Mutating a minibinder against an antitoxin domain protein

The target was an antitoxin Xre/MbcA/ParS-like toxin-binding domain-containing protein from Pseudomonadota.

Target sequence: MTTVSGIKPQTTDRALLGKAVVNAGKAMGLTQADVAEIVGRNRSGLIRDGIGPSSKAGELALLLIRLYRSVYALVGGDEDAMQHWLNTENRYFSDVPRELVRSAEGLVRVLYYLDAMRGKI

Starting binder: MLTREERLEKATRYYRRLMKRLKAKGKEEAIKSVEEYYRKFERKMSSGGVSDEEARALVDDLYDFLTIIAFAYLN

Folding the sequences together gives this model.
């Protein structure tokens, strides 16, 4: 199993990644509990102990960070528009992106869609 | 569609803006980390034989790193 590419900051530790993903989730309208569920962690453990960058939870945390970046770029940096996009049924999926990203499979589907949109623009 | 050069310029602007914010708040540890990461990023992008796909991945990795730093240190 290859490590998740791109999570190699010189000073990244458990606390740093944990704080980053919780704050990115908040910007997208996700509670701490939502973020914990998505990355497969207990909420209190996530907040207290952070996330190991090389762990399975760390890989999912990176995907959430990428989700933030991708939606931010799509809507031109407007956080209200970001939350609106995530909460609005999207015709491509026939589903609401915020609900899709609750599972790893759905998160990857949404990320793949957003990446294809970037590639075509 | 953005060219490789346009993508690089956008990433460089993001780097500069983040550094300005980190310096304004005195985040010295983060400043050193970002400078070192960016220096390595520049070396990799300047290497001969970097494909457009590899360059895109390096830019995406840079954005991931900078975003993590921003959320961790600037809240």
């Amino acid at each position: 199993m290859t490590t998740v590419s791109g999570i190699k900051p010189q000073t990244t530790d458990r606390a740093l990644l944990g704080k980053a993903v919780v704050n990115a989730g908040k910007a997208m309208g996700l509670t701490q509990a939502d973020v914990a569920e998505i990355v497969g962690r207990n909420r209190s453990g996530l907040i207290r102990d952070g996330i190991g960058p090389s762990s399975k939870a760390g890989e999912l945390a990176l995907l959430l960070i990428r989700l933030y970046r991708s939606v931010y770029a799509l809507v031109g940096g407007d956080e209200d528009a970001m939350q609106h996009w995530l909460n609005t049924e999207n015709r491509y999926f026939s589903d609401v992106p915020r609900e899709l990203v609750r599972s790893a499979e759905g998160l990857v589907r949404v990320l793949y869609y957003l990446d294809a949109m970037r590639g075509k623009i | 569609m953005l060219t490789r050069e346009e993508r690089l310029e956008k990433a460089t602007r993001y780097y500069r803006r983040l550094m300005k914010r980190l310096k304004a708040k005195g985040k010295e540890e983060a400043i050193k980390s970002v400078e070192e990461y960016y220096r390595k990023f520049e070396r990799k992008m300047s290497s001969g034989g970097v494909s457009d796909e590899e360059a895109r991945a390096l830019v995406d990795d840079l954005y991931d790193f900078l975003t993590i730093i921003a959320f961790a240190y600037l809240n």

All structures and outcomes here came from prediction, and none from measurement.

1. The first mutant carried the binder mutations Phe65Tyr and Ile68Glu and was far inferior to the starting design by the score. No reliable complex was predicted. Phe65 had lacked a steady contact, but Ile68, on the binder's third helix, had rested against target Leu17, Ala20 and Ile65. Burying a carboxylate among these nonpolar side chains was the likelier problem.

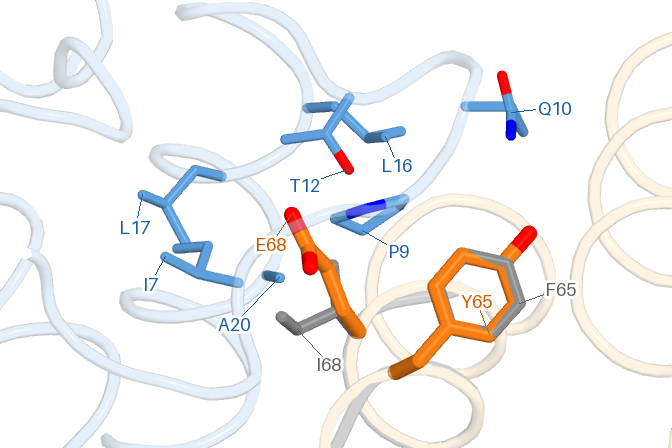
Ile68Glu and Phe65Tyr laid onto the earlier pose, with old side chains gray, new ones orange, and target residues including Ile7, Leu17 and Ala20 blue. Here and below, any dashes link polar atoms that lie close in one sampled model; the text goes by what most predictions agree on, which may be fewer bonds.

2. Leu2Val, Phe65Leu and Ala72Ile together were also far inferior. The binder could not be placed with confidence. Of the replaced residues, only Ala72 had held steady contacts, lying against target Leu16 and hydrogen bonding through its backbone to target Lys19. A branched isoleucine may have crowded this close approach.

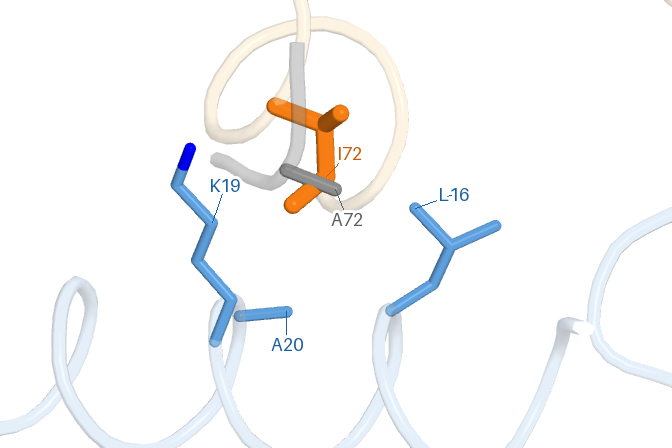
Ala72Ile beside target Leu16, Lys19 and Ala20.

3. With Asp64Thr and Tyr73Leu, the mutant was superior by the score and became the working design. Asp64 had formed salt bridges with target Arg66 and Arg69, whereas threonine only grazed target Leu62, Ile65 and Arg66. Leu73 kept the tyrosine's contact with target Leu16, and binder Met1 gained one with target Ile121. The bridges may not have repaid the cost of partly burying a charge, although neither mutation was tested alone.

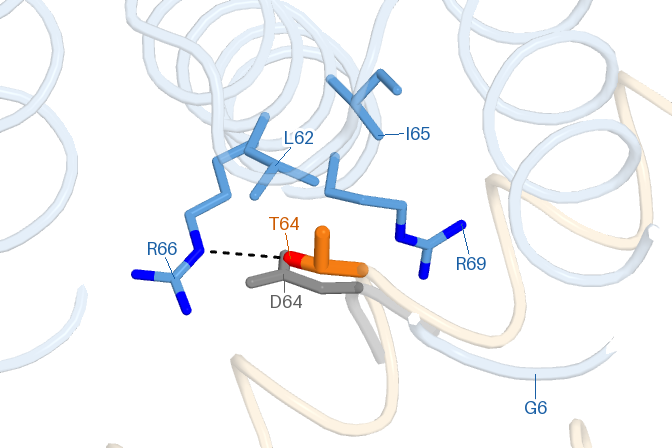
Asp64Thr near target Leu62, Ile65, Arg66 and Arg69.

4. Gly26Ser, Phe71Leu and Ala72Val gave a mutant far inferior to the new working design. No dependable pose emerged. Gly26 lay in a loop without steady target contact, while Phe71 had covered target Ala20, Asn23, Ala24, Ala27 and Tyr68. Because two adjacent interface residues changed together, the loss could not be assigned to either.

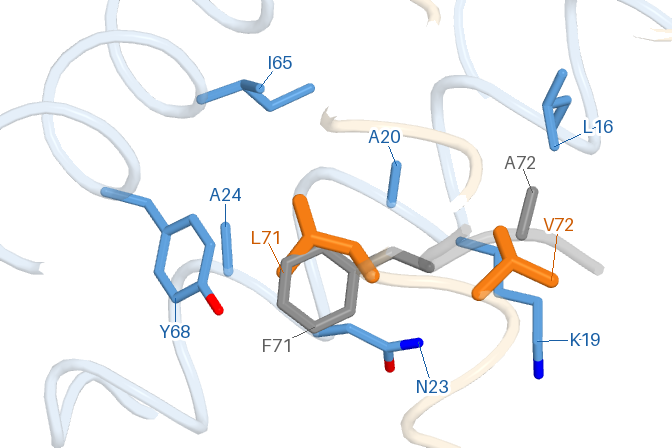
Phe71Leu and Ala72Val with target Leu16, Ala20, Asn23 and Tyr68.

5. The pair Phe71Glu and Ala72Asn was much inferior by the score. It too left the binder's placement uncertain. Glutamate brought a charge to the largely nonpolar patch that the ring had occupied, and asparagine added polar bulk beside target Leu16. Either could have disrupted the fit.

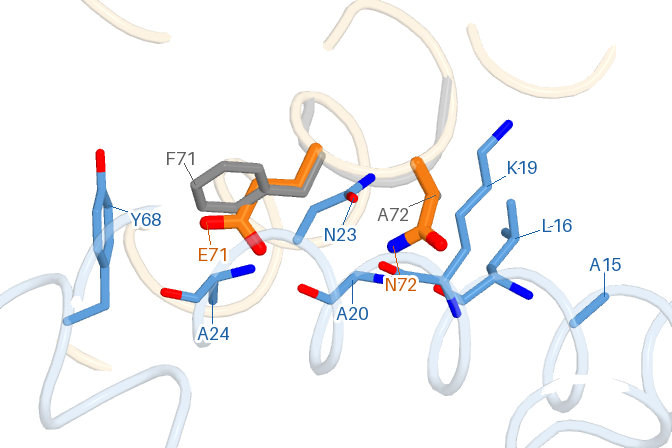
Phe71Glu and Ala72Asn laid onto the earlier pose, near target Leu16, Lys19, Asn23 and Tyr68.

6. Combining Phe71His with Leu73Met proved far inferior. Again there was no trustworthy complex to inspect. Methionine preserved the hydrophobic character facing target Leu16, so suspicion fell on histidine, whose polar ring probably suited target Ala20, Ala24 and Tyr68 poorly.

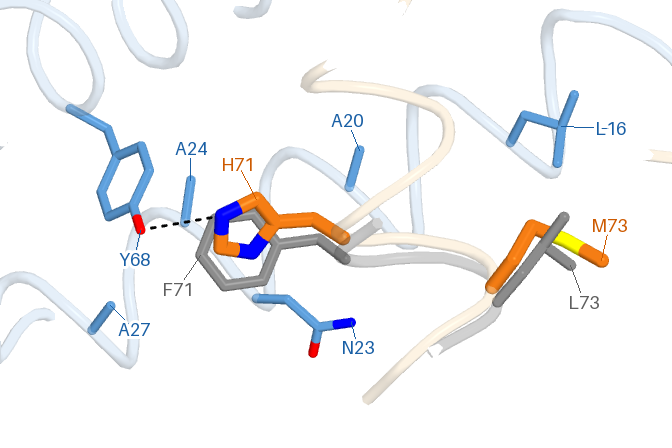
Phe71His and Leu73Met with target Leu16, Ala20, Ala24 and Tyr68.

7. The mutant bearing Met1Glu, Asp60Met and Tyr63Phe was inferior by the score. Met1 had packed against target Ile121 and shared a backbone hydrogen bond with it; glutamate met target Gly119 instead. Met60 lay against target Arg66, giving up the aspartate's salt bridge to target Arg118 but also its like-charge approach to target Asp115. Phe63 still contacted target Arg69. These mixed changes pointed to no single cause.

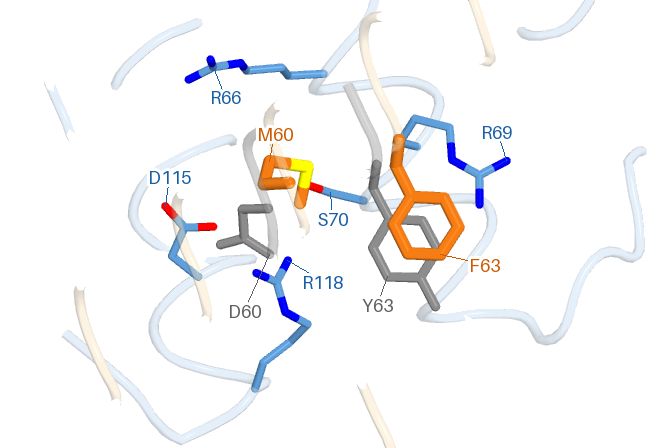
Asp60Met and Tyr63Phe near target Arg66, Arg69, Asp115 and Arg118.

8. Asp61Pro, Tyr63Lys and Ile69Val made the design far inferior. The pose shifted, position 61 lost its salt bridge to target Arg66, and Lys63 only brushed target Arg69. Position 69 remained peripheral. Proline probably disturbed the third helix, and lysine set a positive charge near an arginine. A new hydrogen bond from binder Thr64 to target Arg69 evidently did not compensate.

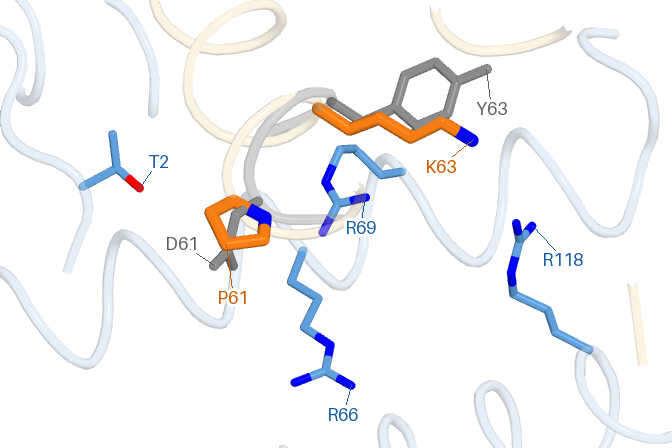
Asp61Pro and Tyr63Lys near target Arg66, Arg69 and Arg118.

9. By the score, the combination of Arg56Glu, Ile68Val and Leu73Asp was far inferior. The binder adopted a different pose, and position 56 lost its salt bridge to target Asp115. Val68 contacted target Ile65 and Tyr68, leaving target Leu17 and Ala20, while Asp73 left target Leu16 to pair with target Arg69. The new acidic side chains may have disfavored the original arrangement.

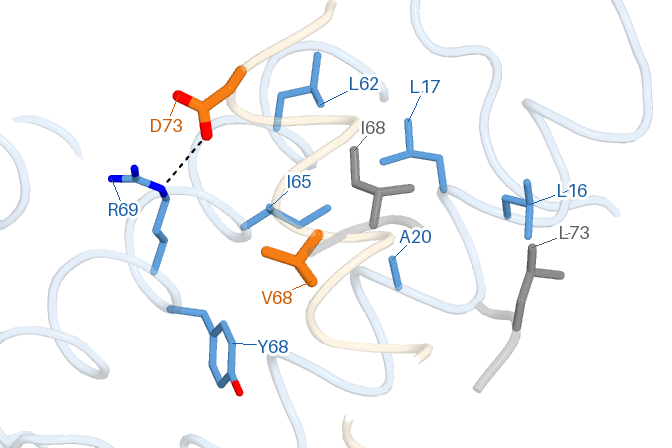
Ile68Val and Leu73Asp with target Leu16, Ile65, Tyr68 and Arg69.

10. Met1Leu, Arg7His and Thr64Ile left the score about level and were not kept. Ile64 packed more fully than threonine, against target Ile65, Arg66 and Arg69, and Leu1 lay on target Lys120 and Ile121. However, His7 lost a faint contact with target Arg118, and in the shifted pose binder Ile68 left target Leu17. Gains and losses may have cancelled.

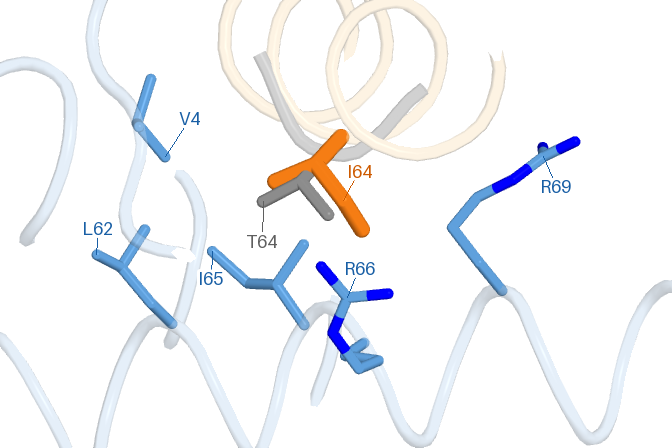
Thr64Ile beside target Leu62, Ile65, Arg66 and Arg69.

11. Thr12Leu, Tyr63Leu and Phe71Leu gave a mutant superior by the score, which became the working design. Leu12 made no steady target contact, and Leu63 stayed against target Arg69. Leu71 retained most of the ring's contacts and the backbone hydrogen bond to target Asn23, exchanging target Ala27 for Ile65. The pose shifted, removing like-charge approaches by binder Arg56 and Asp60 along with the latter's salt bridge. No single mutation could be credited, but the acceptance of Leu71 made Ala72Val the likelier fault in mutant 4.

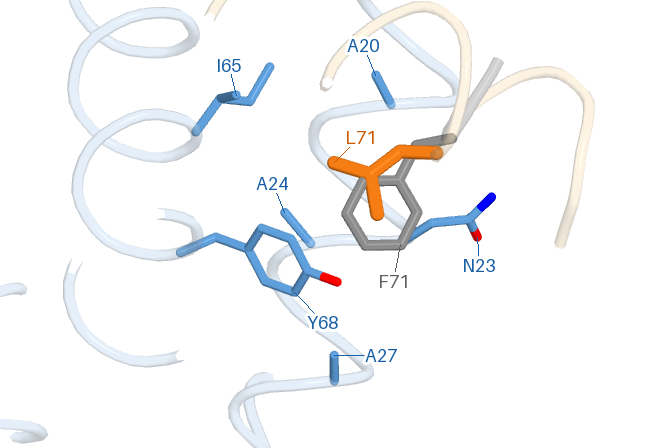
Phe71Leu among target Ala20, Asn23, Ala24, Ile65 and Tyr68.

12. Adding Arg4Tyr and Ala72Val produced a far inferior mutant. Position 4, in the first helix, had no steady target contact before or after. Val72 touched more of the target than alanine had, packing against Leu16, Lys19 and Ala20. Yet the binder moved, its Ile68 leaving target Leu17 and its Leu73 leaving target Leu16. The extra bulk seemed to displace the neighboring side chains.

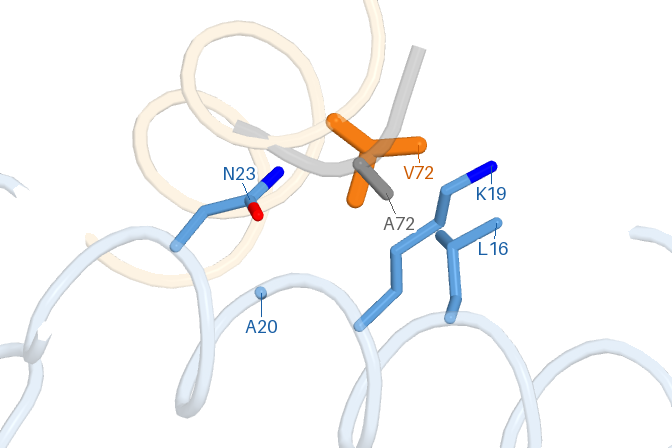
Ala72Val beside target Leu16, Lys19, Ala20 and Asn23.

13. Arg4Tyr and Ala72Val, this time with Met19Leu, were inferior by the score. Valine made the same contacts, and binder Ile68 and Leu73 lost the same partners. Binder Met1 gained a backbone hydrogen bond with target Gly119, which perhaps softened the loss. Binder position 19 had no steady target contact, so its role was unclear.

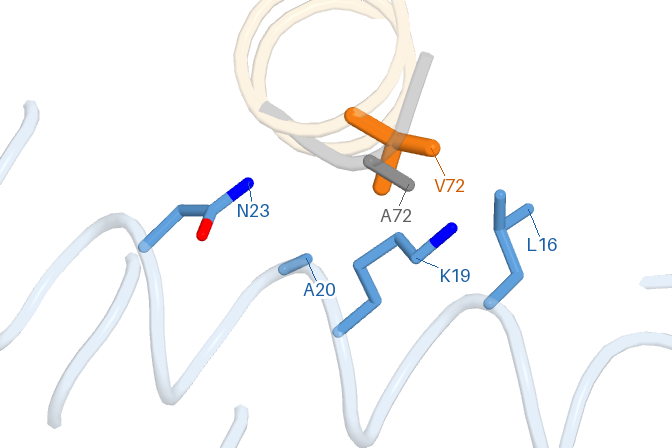
Ala72Val with target Leu16, Lys19 and Ala20.

14. The mutant with Lys44Glu and Ile68Ala scored about the same as the working design, which was retained. Glu44, in the second helix, lost a glancing contact with target Gly6, and Ala68 only skimmed target Leu16, Ala20 and Ile65. As the pose shifted, binder Ile69 replaced Leu73 against target Leu16, and binder Arg56 formed a salt bridge with target Asp115. These adjustments may have made up for the smaller side chain.

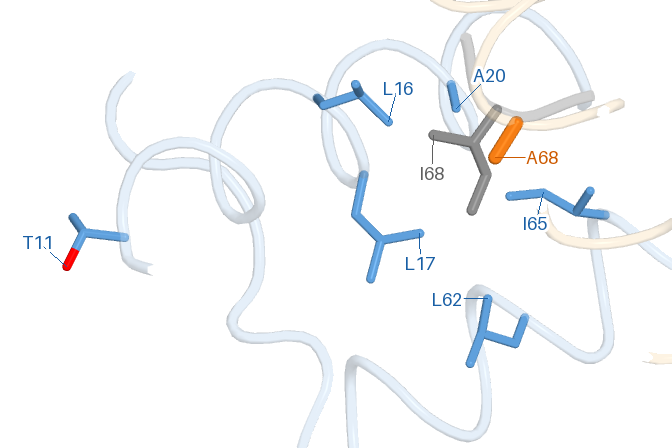
Ile68Ala near target Leu16, Leu17, Ala20 and Ile65.

15. Thr67Ala with Ile68Phe was inferior by the score. Thr67 had lain against target Ile65, Tyr68 and Arg69, of which alanine kept only the tyrosine. Phe68 retained the isoleucine's partners and added target Leu16, but the binder shifted and its Leu73 lost that residue. Lost packing at position 67 or excess bulk at 68 could each have been responsible.

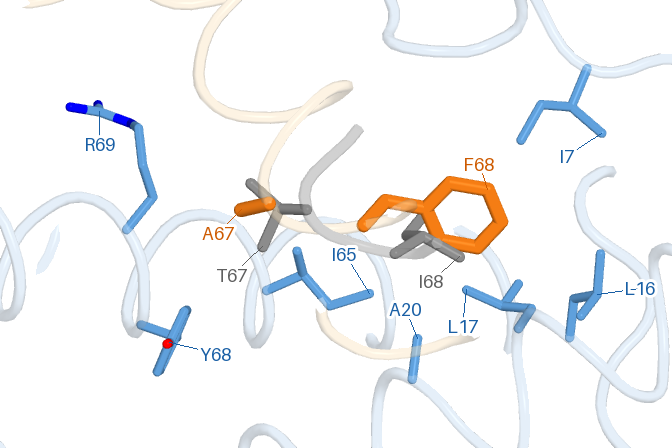
Ile68Phe and Thr67Ala with target Leu16, Leu17, Ile65, Tyr68 and Arg69.

16. Together, Arg4Tyr, Leu22Met and Ala72Val were far inferior. Neither first-helix position made steady target contact. Valine again pressed against target Leu16, Lys19 and Ala20, while binder Ile68 slid from target Leu17 to Leu16 and binder Leu73 lost its packing. The recurring pattern suggested crowding at position 72, although Arg4Tyr was also present whenever it appeared.

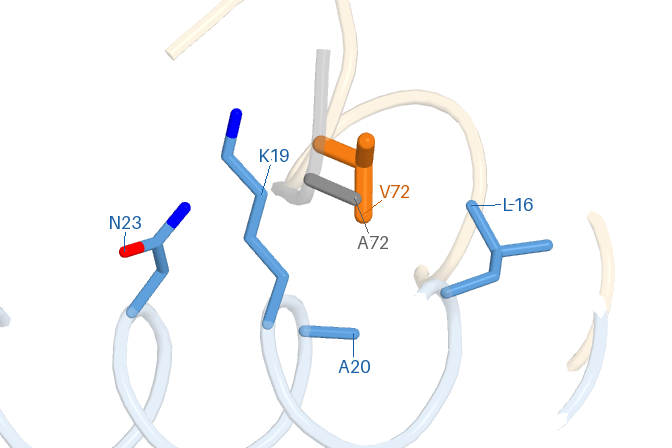
Ala72Val near target Leu16, Lys19, Ala20 and Asn23.

17. Ile69Phe and Ala72Met yielded a mutant much inferior by the score. Position 69 went from grazing target Leu16 to packing against it, as binder Met72 and Ile68 also did, while binder Leu73 lost its place there. The larger side chains probably overcrowded this leucine.

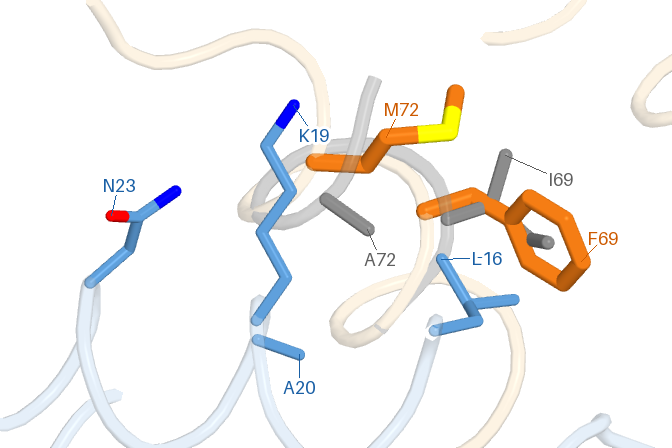
Ala72Met and Ile69Phe around target Leu16, Lys19 and Ala20.

18. Leu2Ile and Ile68Ala left the score essentially unchanged and were not carried forward. Position 2 traded packing against target Ile121 for light contact with target Arg118 and Gly119. Ala68 again made only faint contacts, while binder Thr64 settled on target Leu62 and binder Ile69 took over target Leu16 from Leu73. Neighbors once more appeared to compensate for the alanine.

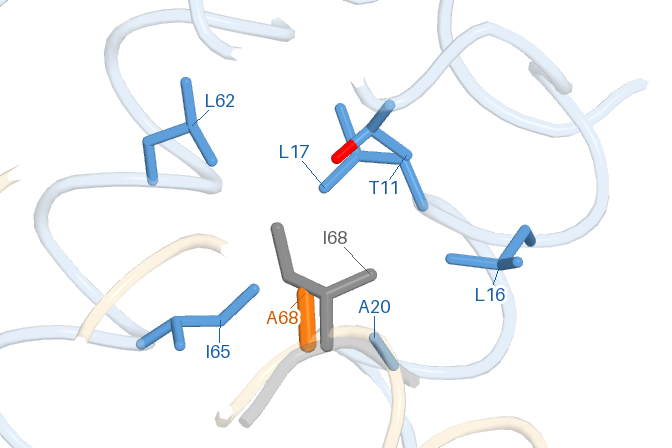
Ile68Ala with target Leu16, Leu17, Ala20, Leu62 and Ile65.

The best design overall was mutant 11, carrying Thr12Leu, Tyr63Leu, Asp64Thr, Phe71Leu and Tyr73Leu. It was far superior to the start by the score, and its interface was predicted with confidence.

Final binder: MLTREERLEKALRYYRRLMKRLKAKGKEEAIKSVEEYYRKFERKMSSGGVSDEEARALVDDLLTFLTIIALALLN

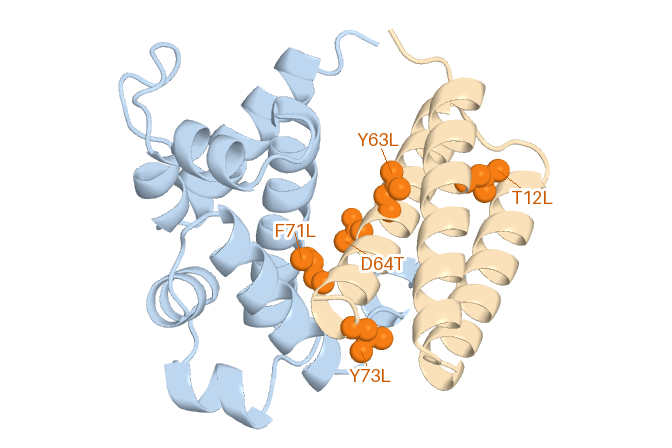
The final complex, with the target pale blue, the binder pale orange, and side chains that differ from the start as orange spheres.

The predictions favored a largely nonpolar face on the binder's third helix, laid across target Leu16, Leu17, Ala20, Ala24, Ile65 and Tyr68. Binder position 71 suited leucine or phenylalanine, with its backbone hydrogen bonded to target Asn23. Position 72 favored alanine: every mutant with a larger residue there was inferior, though each carried other mutations. Position 68 accepted isoleucine or alanine. Around this core, the best design placed Thr67 against target Ile65, Tyr68 and Arg69, Leu63 against target Arg69, and Leu73 against target Leu16. Uncharged threonine or isoleucine served at position 64 without salt bridges.

The predictions argued against charged or polar residues at binder position 71, acidic residues at 68 and 73, added bulk at 72, and proline within the contact helix. Extra contacts that displaced neighboring side chains brought no predicted advantage.